The antibody Fv covered a largely helical surface of pyridoxamine 5'-phosphate oxidase from Microlunatus, centred on one helix and extending over the loops on either side of it. This surface mixed charged and nonpolar side chains. All structures and changes in binding described here came from a computational model that assessed predicted interfaces, and none was measured.

The target sequence was: MSVVVGSVARMADDATKDPTAEPGHLPDGYNDSGRQESLEWAVVRQRLEQSKHFWFSTADADGAPHARPIWASWVDNTVYADGGVEVTRWGRDLLANPRVQVHLESATEVVIVDGVFSRQTDLTPEAFRRVQASYLSRYADYQPEAADGMFMIKPRTVLAWQQFPADVTRFRFS

The starting design was: VH: EVKLQESGPSLVKPSQTLSLTCSVTGDSITRGYGSWIRQFPGNRLEYMGFVYGEGKAYYNPSLKSRISITRDTSKNQYYLDLNSVTTEDTAVYYCANFTTFYWGQGTTVTVSS VL: DIELTQSPATLSVTPGNSVSISCRASQSVPSENDLLFLFWYQQKSHESPRLLIKYAKTLSSGIPSRFSGSGSGTDFTLSINSVETEDLAVYFCQQEHGDFLTFGGGTKLEIK

Folding the sequences together gives this model.
Amino acid sequence: MSVVVGSVARMADDATKDPTAEPGHLPDGYNDSGRQESLEWAVVRQRLEQSKHFWFSTADADGAPHARPIWASWVDNTVYADGGVEVTRWGRDLLANPRVQVHLESATEVVIVDGVFSRQTDLTPEAFRRVQASYLSRYADYQPEAADGMFMIKPRTVLAWQQFPADVTRFRFS
Amino acid sequence: EVKLQESGPSLVKPSQTLSLTCSVTGDSITRGYGSWIRQFPGNRLEYMGFVYGEGKAYYNPSLKSRISITRDTSKNQYYLDLNSVTTEDTAVYYCANFTTFYWGQGTTVTVSS
Amino acid sequence: DIELTQSPATLSVTPGNSVSISCRASQSVPSENDLLFLFWYQQKSHESPRLLIKYAKTLSSGIPSRFSGSGSGTDFTLSINSVETEDLAVYFCQQEHGDFLTFGGGTKLEIK
């Protein structure tokens, strides 16, 4: 009785489904231990949910790279951010070339998101609330107030480790 | 400054349709969320529903058969239609956005023969 | 469809004293990053509601520090320390679950 859609019903969304984990590929000789211990997704997800800064690596149409730390959130297996997409170099890069890499700050406990930029977020009020709460939890005194400035990065894969090379793990999103 | 303001009739006869407009200034509604809430005599608040995106709407199930919430982005307005009203629909009607917590001033609607 | 029950329905208080208003949810309210989707509003006569507390515990911008929120799970409290005459109002809790909002029945604060 509680929910009715007065427009087109949404397809079942797998956005919250855990990705498939596999060992990360390493060149011969990089894993001297001979042990391979996959990370649990929950550990990596917690890092994405709790980290304060996200480094976006973008490229223009010619492949020229650019990197900036940008405030963002991880909600429903998606990076959400606000900002001046039309007026910044990284924003213009994303409009021309939507392939983007987003990584966290640590070089020893690594999380790297390989994903695709989109301006079409289609956030429901509760989904936007979760983005707002995510921002407020990491950026005291700030949260986005309107959905119209939001964009998203949908992950294709996440590469992560906490004890290189033994636990290098690749997570694939469908 | 973002401002929401309700307008429409203050008196509606039973069995008719109540139609209200929410005019928004200071921001575009194109990607916003427009909600309608009513407050009955005695202070009880009831969430009626919202519209967002290209006109996707969610309605309180208790009102589903009688309610329509729509928008016109070219006029920057949200609309409420409530069909087949009775005296039980007498309330103050508010438009609001619950992601920004902006509320309109409210408009009193009395349903009376 | 989380039902919210507020108590008491009416409070009468002398300025300078403190009060607490209870909001009980029929089931645990949702959260994100430990921020609970429970909100408190103040409504003065002939006005629309004004947000006081967001996410159960976070004071909204411009709200005096004598207001505070606490609680978790199903039990939430709005506290007003050293009540002032301008605090005469009805207070509501509100939760958000599944893109549906419900409100408590309200608590009227009267000033002696």

Binder residues carry the prefix HC for the heavy chain or LC for the light chain, and residues without a prefix belong to the target. Numbering runs sequentially along each chain and follows no antibody scheme.

## Round 1: LC Glu32 to Gln

With LC Glu32 changed to Gln, the complex was predicted to form more readily. Both side chains lay against Arg130 and Ala133 from their place in CDR-L1. Elsewhere, LC Asn33 gained a hydrogen bond to Ser137, and HC Tyr52 reached Asp122. Removing a negative charge beside an arginine was not an obvious benefit, but the neutral amide may have let the loop settle better. The substitution was carried forward.

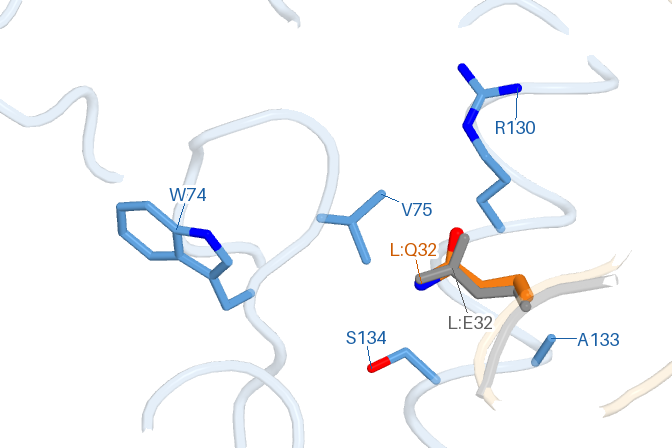
LC Glu32 to Gln, with the old side chain in gray, the new one in orange, and target residues including Arg130, Ala133 and Ser134 in blue. Throughout, dashed lines are the polar contacts of just the one model drawn; the discussion ignores those that don't recur across predictions.

## Round 2: HC Ala57 to Tyr

Incorporating HC Ala57 to Tyr left predicted affinity about level with the best design so far. In CDR-H2, alanine had only grazed Ser2, Val3 and Val4 at the target's N terminus. Tyrosine rested on Gly6, while HC Tyr52 lost its contact with Asp122. Added bulk at this margin apparently offered little, and alanine was retained.

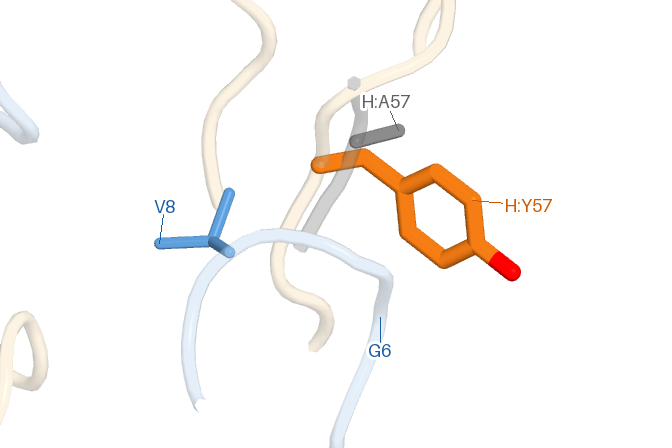
HC Ala57 to Tyr, shown with target Gly6 and Val8.

## Round 3: HC Tyr52 to Ala

What HC Tyr52 to Ala produced in the model was weaker binding. The CDR-H2 ring had covered Asp122, Leu123 and Thr124, whereas alanine held no lasting contact. The salt bridge from HC Lys56 to Asp122 also disappeared, as did the packing of HC Tyr33 against Phe128. A methyl group was probably too short to reach this loop and steady the neighbouring contacts, and the substitution was dropped.

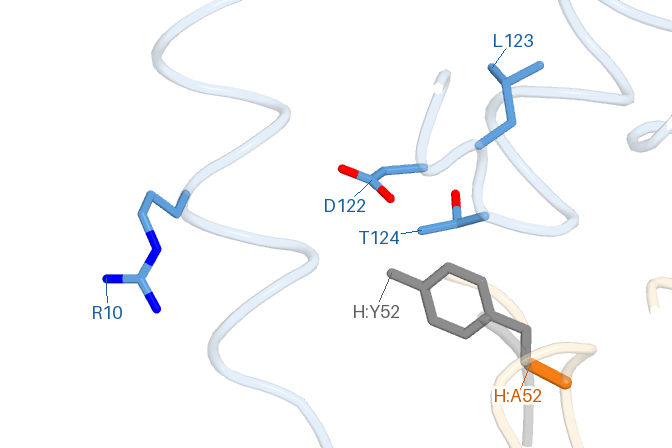
HC Tyr52 to Ala, shown with target Asp122, Leu123 and Thr124.

## Round 4: HC Tyr33 to Arg

When HC Tyr33 became Arg, the complex was expected to form less readily. This CDR-H1 tyrosine had hydrogen-bonded to the backbone of Leu123 and packed against Leu123, Thr124, Pro125, Phe128 and Ala147. Arginine kept none of these contacts and placed its positive charge near Arg129. The binder shifted, with HC Tyr52 leaving its former partners for Pro125. Lost packing and charge repulsion plausibly both contributed, and tyrosine stayed.

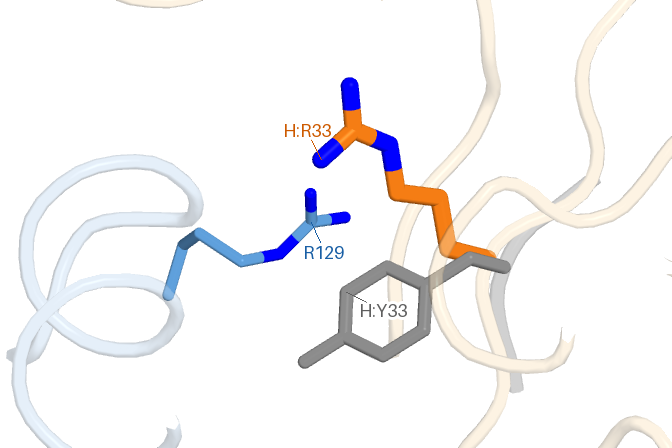
HC Tyr33 to Arg near target Arg129, with the old binder superposed on the new pose.

## Round 5: LC Tyr55 to Phe

Introducing LC Tyr55 to Phe did not appreciably alter computed affinity. Phenylalanine preserved the CDR-L2 contacts with Arg129, Ala133 and Leu136 but, lacking the hydroxyl, gave up the hydrogen bond to Gln143. That bond therefore seemed to add little, perhaps because water could replace it. The design kept its tyrosine.

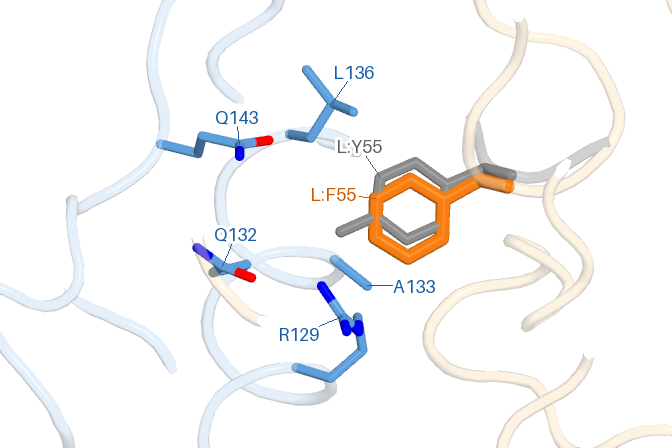
LC Tyr55 to Phe, shown with target Arg129, Ala133, Leu136 and Gln143.

## Round 6: LC Leu35 to Met

LC Leu35 to Met produced essentially unaltered binding in the prediction. Either CDR-L1 side chain covered Ala133, Leu136 and Ser137. LC Asn33 lost its hydrogen bond and packing with Ser137, while HC Thr100 gained contact with Glu145. This stretch of helix appeared to accept either nonpolar residue of moderate size, and leucine remained.

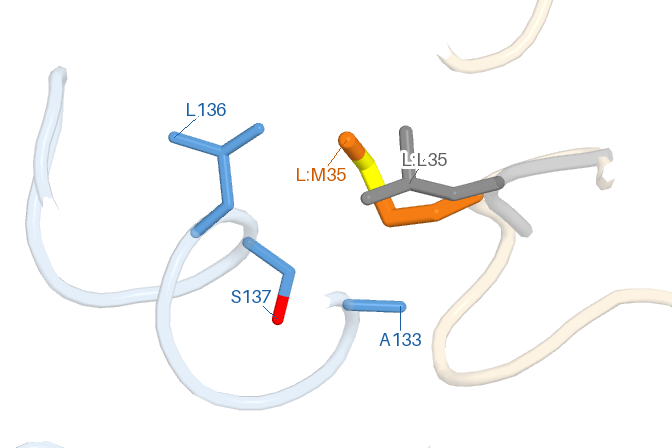
LC Leu35 to Met, shown with target Ala133, Leu136 and Ser137.

## Round 7: HC Phe101 to Asp

After the substitution of HC Phe101 to Asp, the modelled complex formed less readily. The CDR-H3 phenylalanine had lain against Arg129, but aspartate found no stable partner despite its complementary charge. HC Thr100 met Glu145, LC Phe37 met Ala133, and HC Arg31 approached the similarly charged Arg119. A short carboxylate was presumably a poor replacement for a broad ring against the arginine, and it was not adopted.

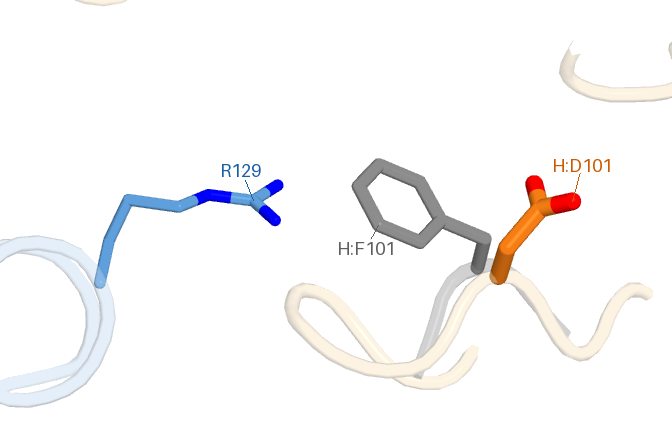
HC Phe101 to Asp, shown with target Arg129.

## Round 8: LC Phe37 to Asp

Incorporating LC Phe37 to Asp sharply reduced predicted affinity. The CDR-L1 ring had rested on Arg129 and Arg130, and without it the binder could not be placed reliably, so no new contacts could be assigned. Although an acid might seem suited to adjacent arginines, the result suggested that their need here was for a packing surface. Phenylalanine was kept.

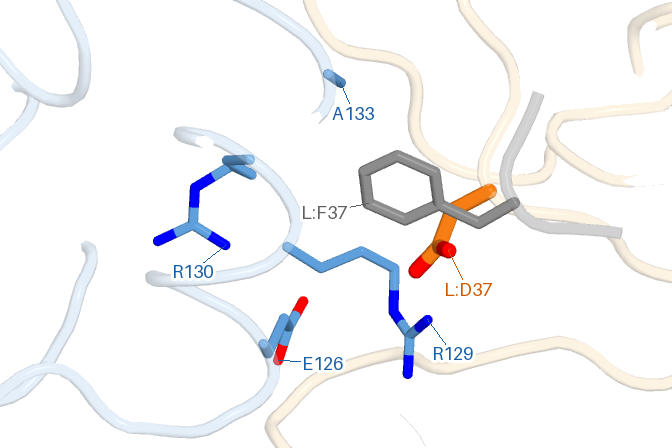
LC Phe37 to Asp, shown with target Glu126, Arg129, Arg130 and Ala133.

## Round 9: LC Glu96 to Leu

What LC Glu96 to Leu yielded was much weaker computed binding. In CDR-L3, glutamate had formed a salt bridge with Arg129 and a hydrogen bond to the backbone of Glu126. Leucine still touched both residues but could make neither polar interaction. Since packing survived, the loss most likely came from leaving a closely surrounded arginine without its countercharge. The substitution was discarded.

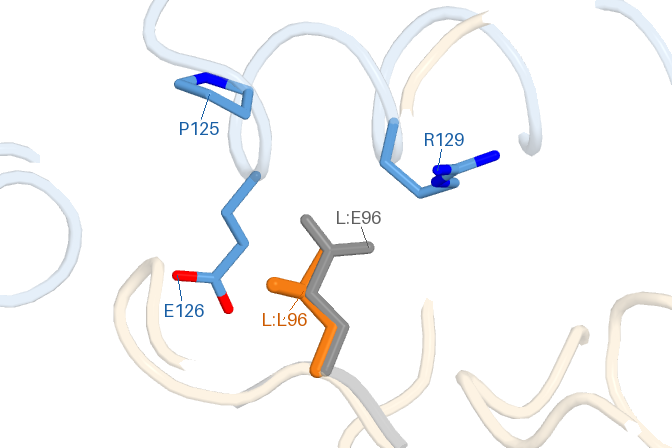
LC Glu96 to Leu, shown with target Pro125, Glu126 and Arg129.

## Round 10: LC His97 to Asn

With LC His97 changed to Asn, the complex was predicted to assemble less readily. Histidine had contacted Val8, whereas the smaller asparagine had no persistent partner. The backbone hydrogen bond from LC Gly98 to Glu126 was lost too, and HC Tyr52 withdrew from Asp122 and Leu123. Histidine may thus have helped to position CDR-L3, and it was retained.

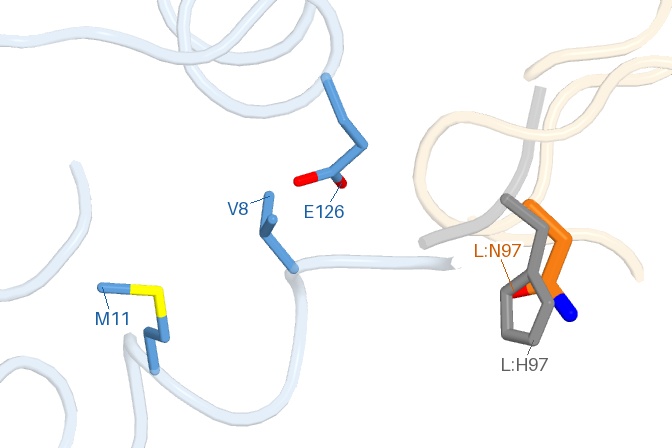
LC His97 to Asn, shown with target Val8, Met11 and Glu126.

## Round 11: HC Tyr52 to Glu

Introducing HC Tyr52 to Glu greatly lowered modelled affinity. Like alanine, glutamate lost the contacts with Asp122, Leu123 and Thr124, along with the salt bridge from HC Lys56. In addition, HC Glu54 came close to Asp122. Extra negative charge facing an acidic residue could explain why the penalty exceeded that of simply removing the ring. Tyrosine again stayed.

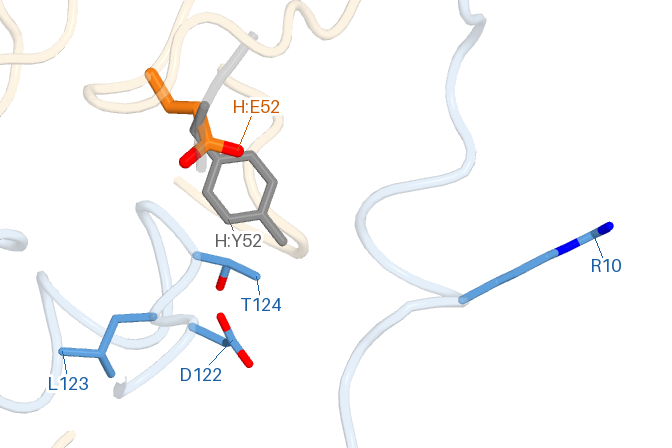
HC Tyr52 to Glu, shown with target Asp122, Leu123 and Thr124.

## Round 12: HC Tyr33 to Leu

HC Tyr33 to Leu resulted in weaker predicted binding. Leucine reached only Pro125, forfeiting the rest of the tyrosine's packing and its hydrogen bond to Leu123. As the binder moved, HC Tyr52 exchanged Asp122 and Leu123 for Pro125, and HC Lys56 lost its salt bridge. Nonpolar character alone seemed insufficient at this position, and leucine was not taken up.

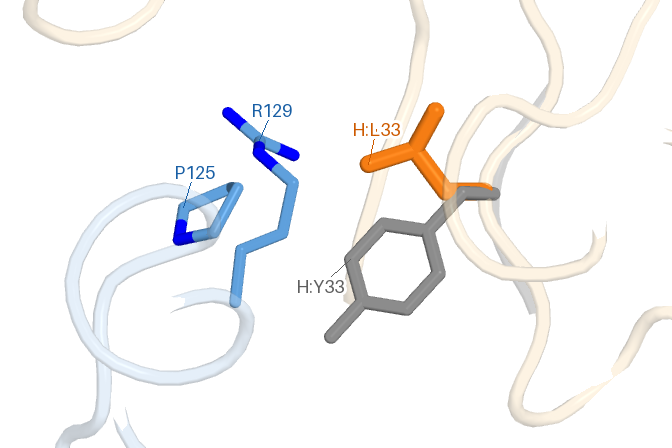
HC Tyr33 to Leu near target Pro125 and Arg129, with the old binder superposed on the new pose.

## Round 13: HC Tyr33 to Ala

When HC Tyr33 became Ala, the complex was expected to form far less readily. Alanine touched only Pro125, and the binder shifted with the same losses at HC Tyr52 and HC Lys56 seen for leucine. The contacts did not explain the larger penalty, although alanine probably left more empty space than leucine or arginine. The best design so far was unchanged.

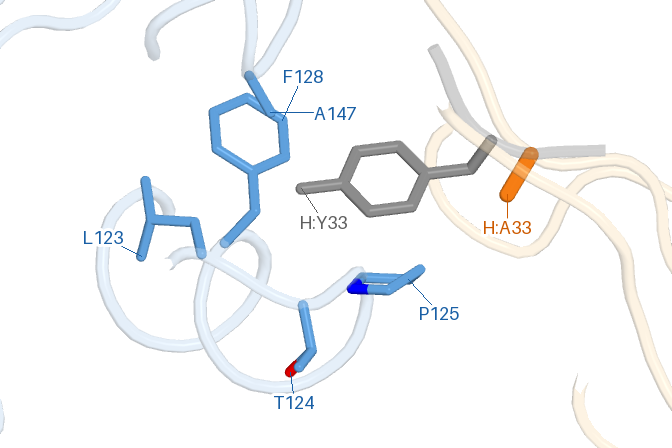
HC Tyr33 to Ala, shown with target Leu123, Thr124, Pro125, Phe128 and Ala147.

## Round 14: LC Phe37 to Tyr

Incorporating LC Phe37 to Tyr cut computed affinity severely. Tyrosine kept the contact with Arg129 but lost Arg130, and the binder was displaced. Hydrogen bonds disappeared between LC Asn33 and Ser137, LC Gly98 and Glu126, and LC Asp99 and Thr124. Such disruption from an added hydroxyl suggested a snug site intolerant of polar groups, consistent with the aspartate result. Phenylalanine remained.

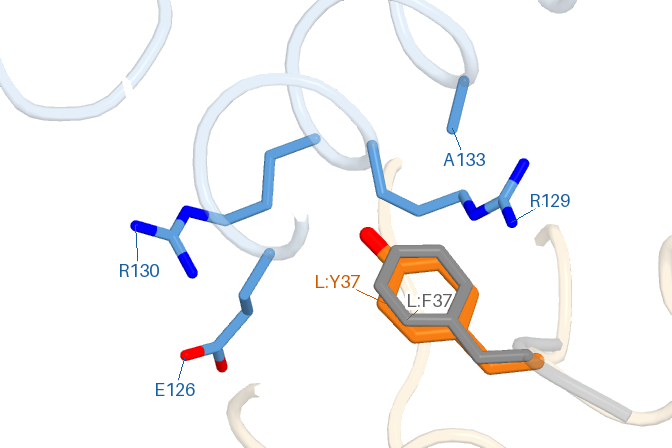
LC Phe37 to Tyr, shown with target Glu126, Arg129, Arg130 and Ala133.

## Round 15: HC Phe98 to Tyr

What HC Phe98 to Tyr produced was tighter predicted binding. This CDR-H3 residue kept its backbone hydrogen bond to Arg129, and now also packed against Pro125 and Arg129 and hydrogen-bonded to the backbone of Pro125. The hydroxyl probably found a free carbonyl and anchored the ring.

Nearby, HC Arg31 moved from Asp148 to Gly149 and approached Arg119, while HC Tyr33 traded Thr124 and Ala147 for Ala146. The substitution joined LC Gln32 in the best design so far.

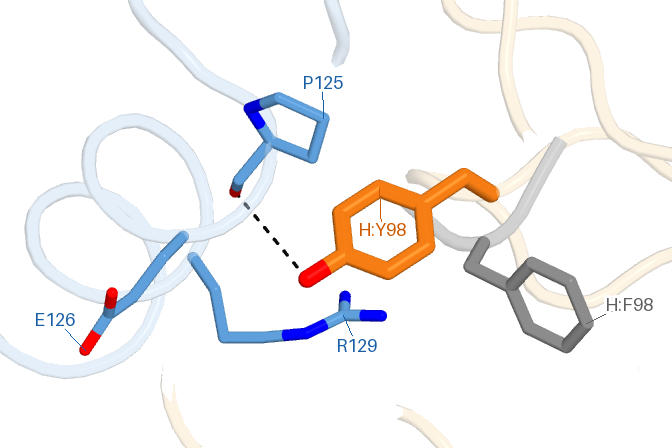
HC Phe98 to Tyr, shown with target Pro125, Glu126 and Arg129.

## Round 16: LC Phe37 to Gly

With LC Phe37 changed to Gly, the modelled complex formed much less readily. The ring had by then been in contact with Arg129, Arg130 and Ala133, and its removal left no dependable binding geometry. Glycine offered no side chain for packing and may also have loosened the backbone. Together with aspartate and tyrosine, it pointed to a need for a closely fitted nonpolar ring, and it was not kept.

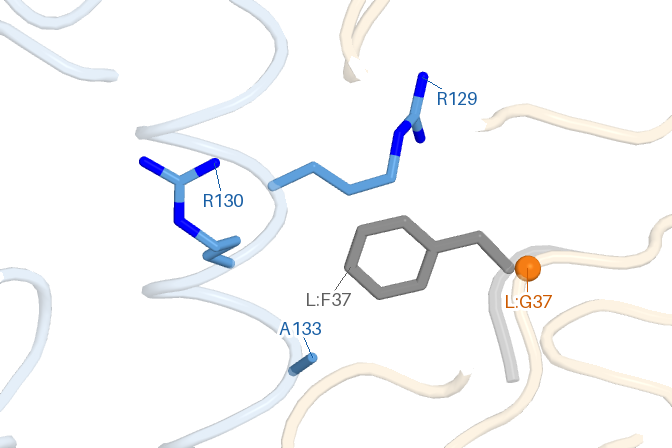
LC Phe37 to Gly, shown with target Arg129, Arg130 and Ala133.

## Round 17: LC Tyr55 to Pro

Introducing LC Tyr55 to Pro strongly reduced expected affinity. Tyrosine had lain across Arg129, Ala133, Leu136 and Gln143, hydrogen-bonding to the glutamine, whereas the proline variant's position on the target was too uncertain to interpret. Because phenylalanine had been tolerated, the likely causes were loss of the aromatic ring, distortion of CDR-L2 by proline, or both. Tyrosine was retained.

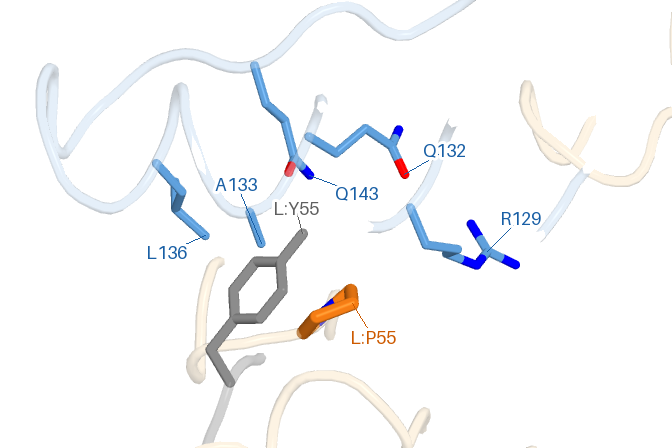
LC Tyr55 to Pro, shown with target Arg129, Ala133, Leu136 and Gln143.

## The resulting design and the target's preferences

The best design overall combined LC Glu32 to Gln with HC Phe98 to Tyr. It was predicted to bind far better than the starting design, and its interface was modelled with confidence.

Its sequence was: VH: EVKLQESGPSLVKPSQTLSLTCSVTGDSITRGYGSWIRQFPGNRLEYMGFVYGEGKAYYNPSLKSRISITRDTSKNQYYLDLNSVTTEDTAVYYCANYTTFYWGQGTTVTVSS VL: DIELTQSPATLSVTPGNSVSISCRASQSVPSQNDLLFLFWYQQKSHESPRLLIKYAKTLSSGIPSRFSGSGSGTDFTLSINSVETEDLAVYFCQQEHGDFLTFGGGTKLEIK

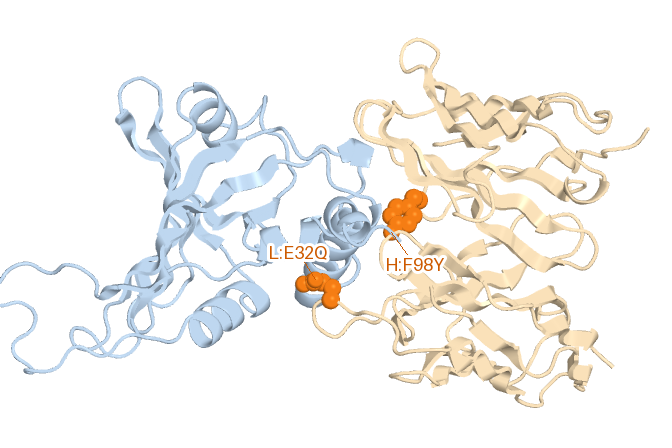
The whole final complex, with the target in pale blue, the binder in pale orange, and the substituted side chains LC Gln32 and HC Tyr98 as orange spheres.

The predictions favored a binder that surrounded Arg129 with aromatic rings, from HC Tyr98, HC Phe101, LC Phe37 and LC Tyr55, and paired its charge with LC Glu96. Over Leu123 to Pro125, they favored the large rings of HC Tyr33 and HC Tyr52. The value of a ring hydroxyl depended on its surroundings: it helped at HC position 98, where the target's backbone was within reach, was dispensable at LC position 55, and was very costly at LC position 37. Toward the margins, glutamine was preferred to glutamate at LC position 32 and histidine to asparagine at LC position 97, while LC position 35 accepted leucine or methionine and HC position 57 accepted alanine or tyrosine.

The changes to avoid, on these predictions, were replacing the interface rings with smaller or charged residues, adding acid near Asp122, putting proline at LC position 55, and removing the carboxylate that paired with Arg129.